Researcher: The target is a sigma-70 family RNA polymerase sigma factor from Oscillospiraceae. Where does our 94-residue minibinder sit on it?

Target: MGGIMLAIYLTLIDNEDDKKSFEDLYNQNRSKAYAIAFNILKNKTLAEEACSETFFSLAKSFQKIKNLESHKLDYYIVITVRNVSLNLLKKEKEHIKAMNLSEDIPELTDETLCDRNYDNIVDCIKRLSYTDQEILYLRITLGMRYSEISLALHISNAASRQRFQHAKDSLAKLLEKEGIYNG

Starting binder: MMTLKELANEALRLAFKYQLLEVEVAKILVDQEEVDEERVKELEEEIREIVERLKELYEEIRERVRKGPKKGKTYQLALFVLEQIEEIASFHQN

Modeller: Mainly, its first helix lies along the target's Leu68, His71, Lys72, Tyr75 and Tyr76. All structures and binding outcomes here are computed rather than measured. Each mutant is compared with the baseline, the best design so far.

Researcher: Binder Glu22, in helix 1, hydrogen-bonds to target His71, forms a salt bridge with Lys72 and rests against Tyr75. Would E22R be an upgrade?

Modeller: No, a large predicted downgrade, with no reliable placement of the binder. Although target Glu69 is nearby, pairing with Lys72 and His71 probably matters more.

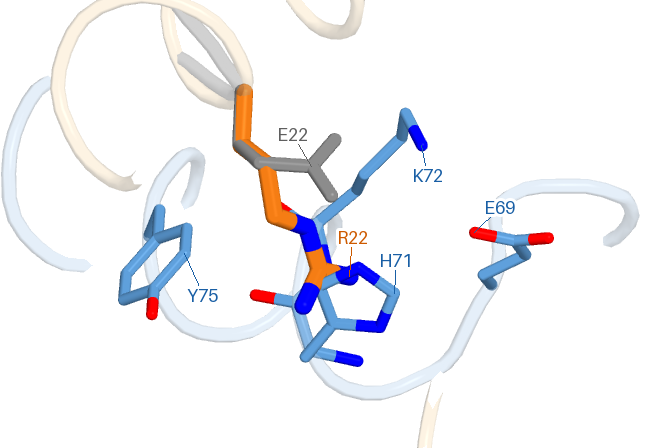
E22R on the earlier pose near target Glu69, His71, Lys72 and Tyr75, with the old side chain gray, the new orange and target residues blue. Each close-up shows one of several predicted models, with close polar atoms joined by dashes; the discussion ignores those that don't recur across predictions.

Researcher: Binder Phe80, in helix 3, has no consistent contact. Does F80W favour binding?

Modeller: It is predicted to, and joins the baseline. The binder shifts and tryptophan only grazes target Tyr137, which hardly explains the gain.

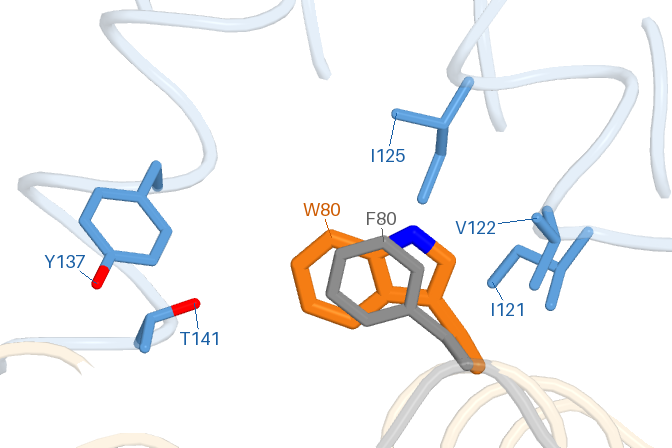
F80W near target Tyr137 and Thr141, with the old binder on the new pose.

Researcher: Binder Gln84, also in helix 3, lacks a steady partner. Would Q84D compromise the hold?

Modeller: Unlikely; the modelled hold tightens greatly, so the swap stays. Aspartate forms a salt bridge with target Arg161, probably anchoring a shifted pose in which binder Gln19 reaches target Ser147 and Asn157, and binder Val23 trades target Tyr75 for Leu151.

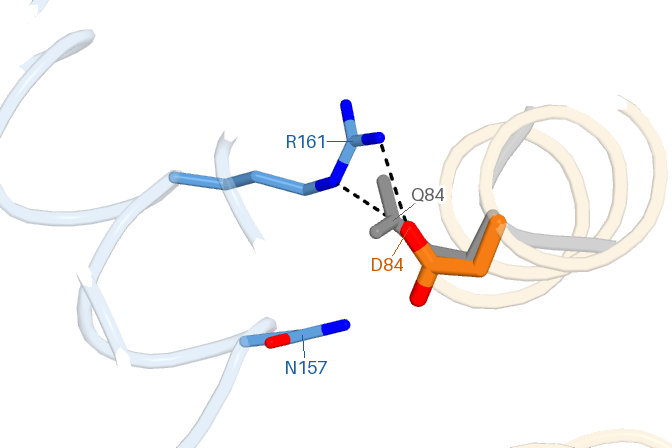
Q84D near target Asn157 and Arg161, on the new pose.

Researcher: Next door, binder Glu83 also pairs with target Arg161. What verdict would you give E83Q?

Modeller: Unfavourable; predicted binding falls sharply. Glutamine finds no partner, the binder shifts, and its Gln19 and Val23 lose their recent gains. With size nearly unchanged, the missing charge is the likely cause.

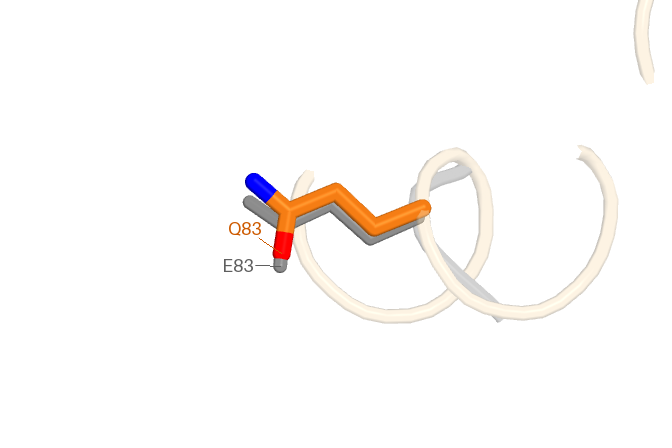
E83Q on the new pose, with no target residue near enough to draw.

Researcher: Binder Val25, in helix 1, leans on target Lys72. Does V25W reduce affinity?

Modeller: Yes, computed affinity drops steeply, and no convincing pose emerges. There is probably too little room for tryptophan.

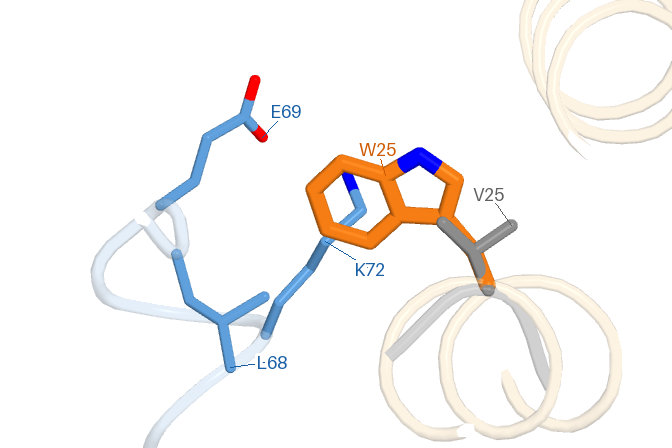
V25W on the earlier pose, near target Leu68, Glu69 and Lys72.

Researcher: Binder Lys27, in helix 1, touches target Tyr76, while binder Asp84 pairs with target Arg161. Is the effect of K27R with D84I positive, negative or null?

Modeller: Strongly negative, by prediction. Arginine still touches Tyr76, but isoleucine loses the salt bridge and the pose moves. That points to D84I, though neither swap is tested alone.

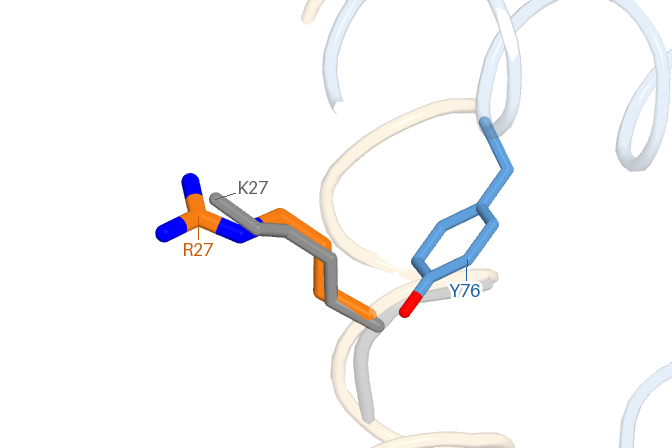
K27R beside target Tyr76, on the new pose.

Researcher: Binder Glu87, in helix 3, has a salt bridge to target Arg145 and a hydrogen bond to Ser147. Suppose someone swaps in E87N. Is that an upgrade?

Modeller: No, a large modelled downgrade. Both links vanish, as does binder Gln19's hydrogen bond to target Asn157. Asparagine presumably lacks the necessary reach and charge.

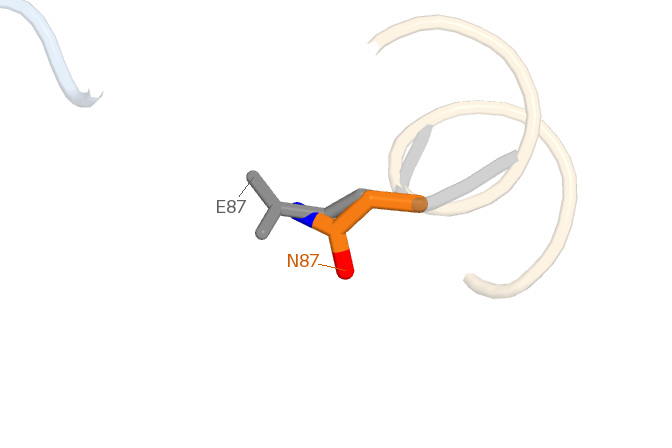
E87N on the new pose, with no target residue near enough to draw.

Researcher: Back to binder Glu22, against target His71, Lys72 and Tyr75. Does E22L favour binding or disfavour it?

Modeller: The prediction heavily disfavours it and gives no dependable pose. Since both leucine and arginine fare badly, the carboxylate's salt bridge and hydrogen bond seem to be what counts.

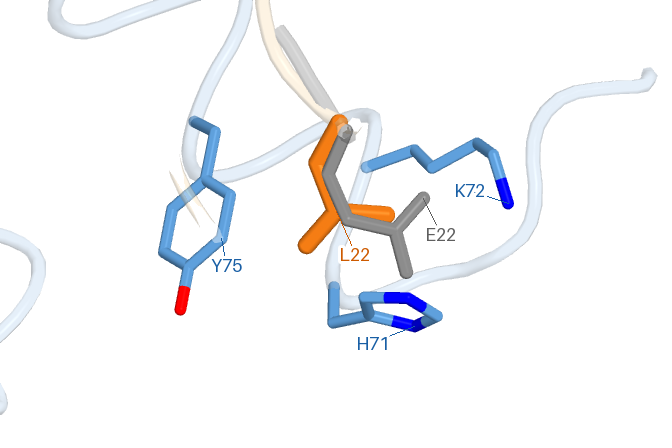
E22L on the earlier pose, near target His71, Lys72 and Tyr75.

Researcher: In helix 1, binder Leu12 grazes target Ala158, and binder Ala26 sits against target Tyr76. Would L12K with A26K compromise the hold?

Modeller: Yes, the expected hold is far weaker, and the binder cannot be placed with confidence. Lysine may crowd alanine's snug spot, but either swap could be responsible.

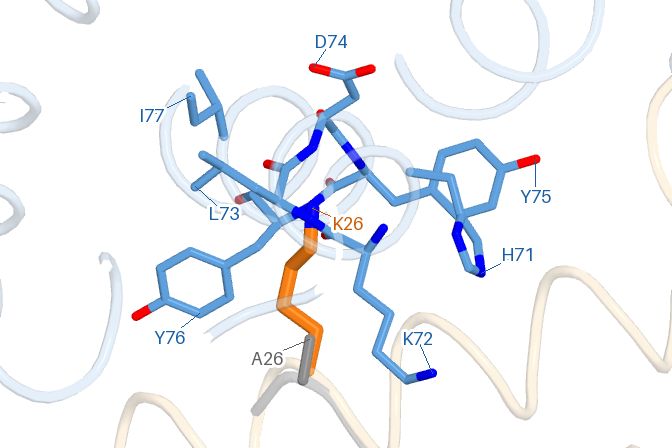
A26K on the earlier pose, near target Lys72, Tyr75 and Tyr76.

Researcher: Binder Leu12 still only brushes target Ala158, and binder Phe16, a turn along, now has no steady contact. Your verdict on L12D with F16Y?

Modeller: Favourable; predicted binding goes up, and both enter the baseline. Aspartate hydrogen-bonds to the backbone of Ala158, while tyrosine lies against target Ser150, Ile155 and Ser156. Either or both may help by extending the interface.

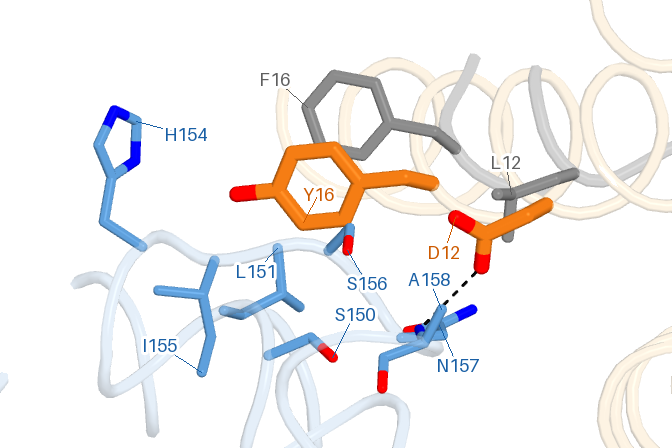
F16Y and L12D near target Ser150, Ile155, Ser156 and Ala158.

Researcher: In helix 3, binder Glu83 pairs with target Arg161, and binder Phe91 touches target His71. Does E83D with F91W reduce affinity?

Modeller: No, computed affinity seems steady, so the baseline stands. The shorter acid scarcely reaches Arg161, while tryptophan adds target Tyr75 and Arg145. The effects may cancel, or keeping the negative charge may suffice.

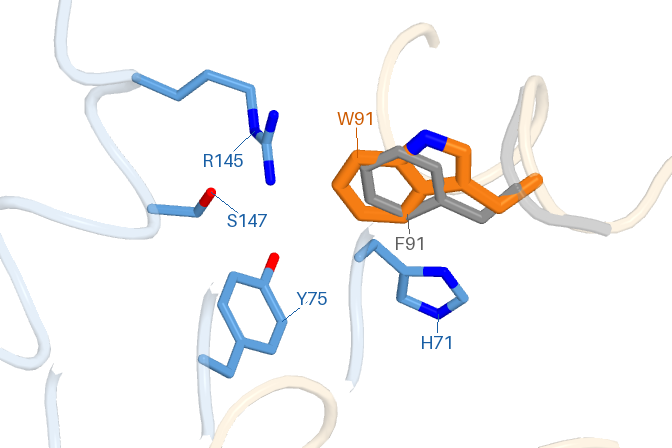
F91W near target His71, Tyr75, Arg145 and Ser147.

Researcher: Binder Ala26 now nestles against target Leu68 and Tyr76. Is the effect of A26F positive, negative or null?

Modeller: Negative, as modelled. The ring reaches target Lys72, but binder Val25 loses that contact and binder Glu22 stops packing against target His71. The bulk seems to disturb its neighbours.

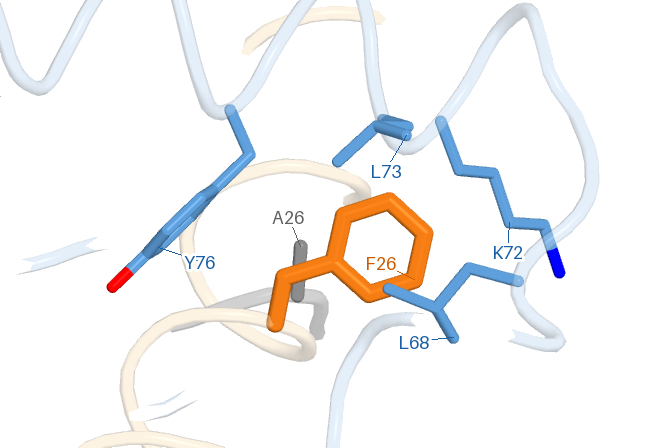
A26F among target Leu68, Lys72, Leu73 and Tyr76.

Researcher: Binder Lys27 lies against target Tyr76. Would K27Q be an upgrade?

Modeller: No, the prediction is more of a wash, so lysine stays. Glutamine keeps the contact, suggesting that it needs no positive charge.

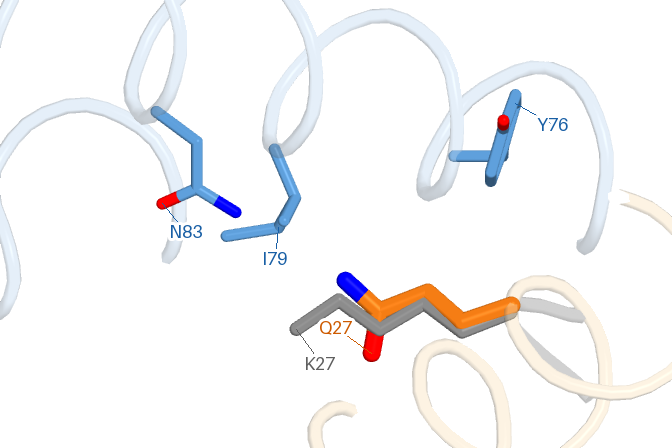
K27Q near target Tyr76, Ile79 and Asn83.

Researcher: In helix 3, binder Leu77 skims target Ala158, and binder Phe91 meets target His71. Does L77Y with F91E favour binding or disfavour it?

Modeller: Neither, the model suggests, so the pair is set aside. Tyrosine remains peripheral, while glutamate keeps His71 and forms a salt bridge with target Arg145. That bridge may merely make up for the lost ring.

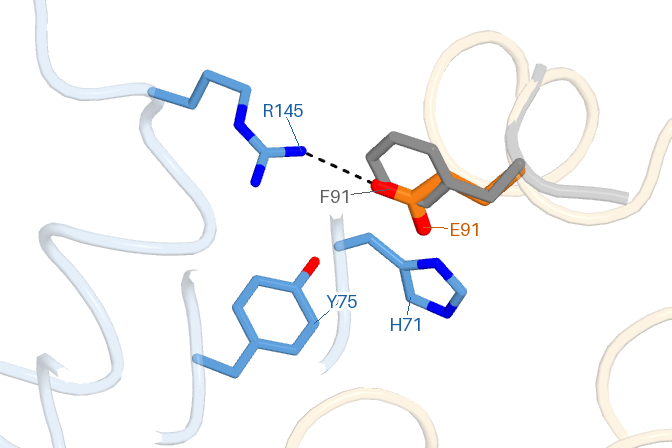
F91E near target His71, Tyr75 and Arg145.

Researcher: Binder Leu20, in helix 1, brushes target Leu151, and binder Glu33, in a loop, grazes target Lys64. Would L20V with E33Y compromise the hold?

Modeller: Unlikely; the predicted hold stays about the same, and the baseline is unchanged. Valine has no steady contact, the new tyrosine hardly reaches Lys64, and binder Tyr16 loses some packing. Both swapped positions appear marginal.

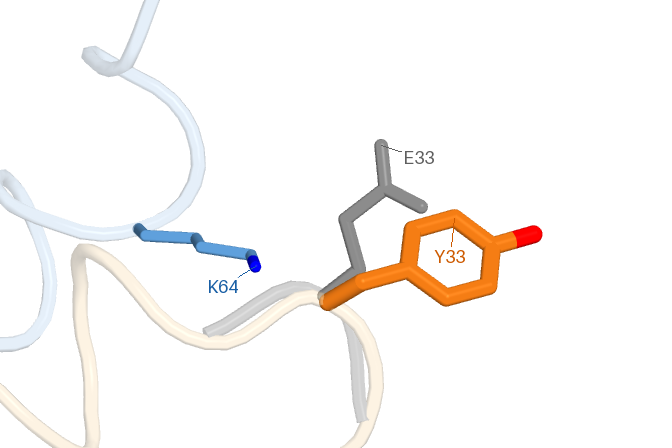
E33Y beside target Lys64.

Researcher: Binder Trp80 now rests on target Arg161 and Gln162. What is the verdict on W80Y?

Modeller: Neutral; computed binding is flat, and tryptophan stays. Tyrosine loses Gln162 but keeps Arg161, so either ring probably offers the arginine enough surface.

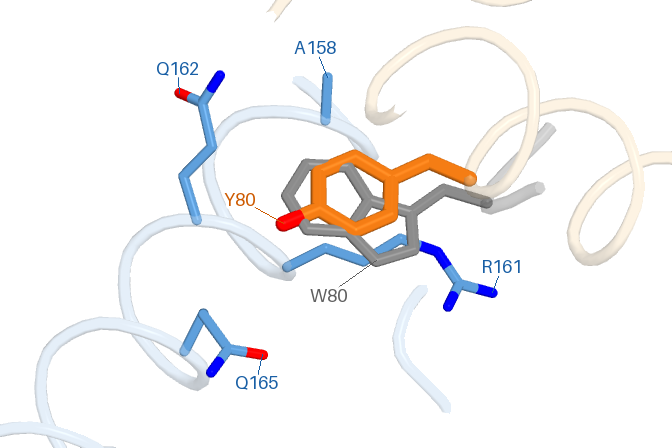
W80Y near target Ala158, Arg161, Gln162 and Gln165.

Researcher: Which design ranks best overall?

Modeller: The one carrying L12D, F16Y, F80W and Q84D, which is predicted to bind far better than the start.

Its sequence: MMTLKELANEADRLAYKYQLLEVEVAKILVDQEEVDEERVKELEEEIREIVERLKELYEEIRERVRKGPKKGKTYQLALWVLEDIEEIASFHQN

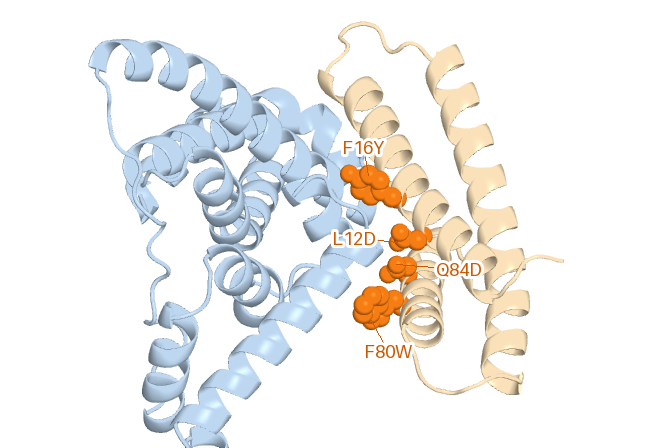
The final complex, with the target pale blue, the binder pale orange and side chains that differ from the start as orange spheres.

Researcher: What does this target want from a binder?

Modeller: The predictions favour acids facing its basic residues: binder Glu22 at target Lys72, binder Glu83 and Asp84 at target Arg161, and binder Glu87 at target Arg145. Every mutant that removes one of these charges ranks far lower. They also favour binder Asp12 and Tyr16, taken together, along target Ile155 to Ala158, and tryptophan or tyrosine at binder position 80.

In helix 1, the binder's Val23, Val25, Ala26, Leu29 and Val30 cover the patch around target Leu68, Tyr75 and Tyr76, though only positions 25 and 26 are varied here. The predictions argue against bulky rings at those two, and against lysines at binder positions 12 and 26 together. Binder positions 20, 27, 33, 77 and 91 look more tolerant, although most of that evidence comes from paired swaps.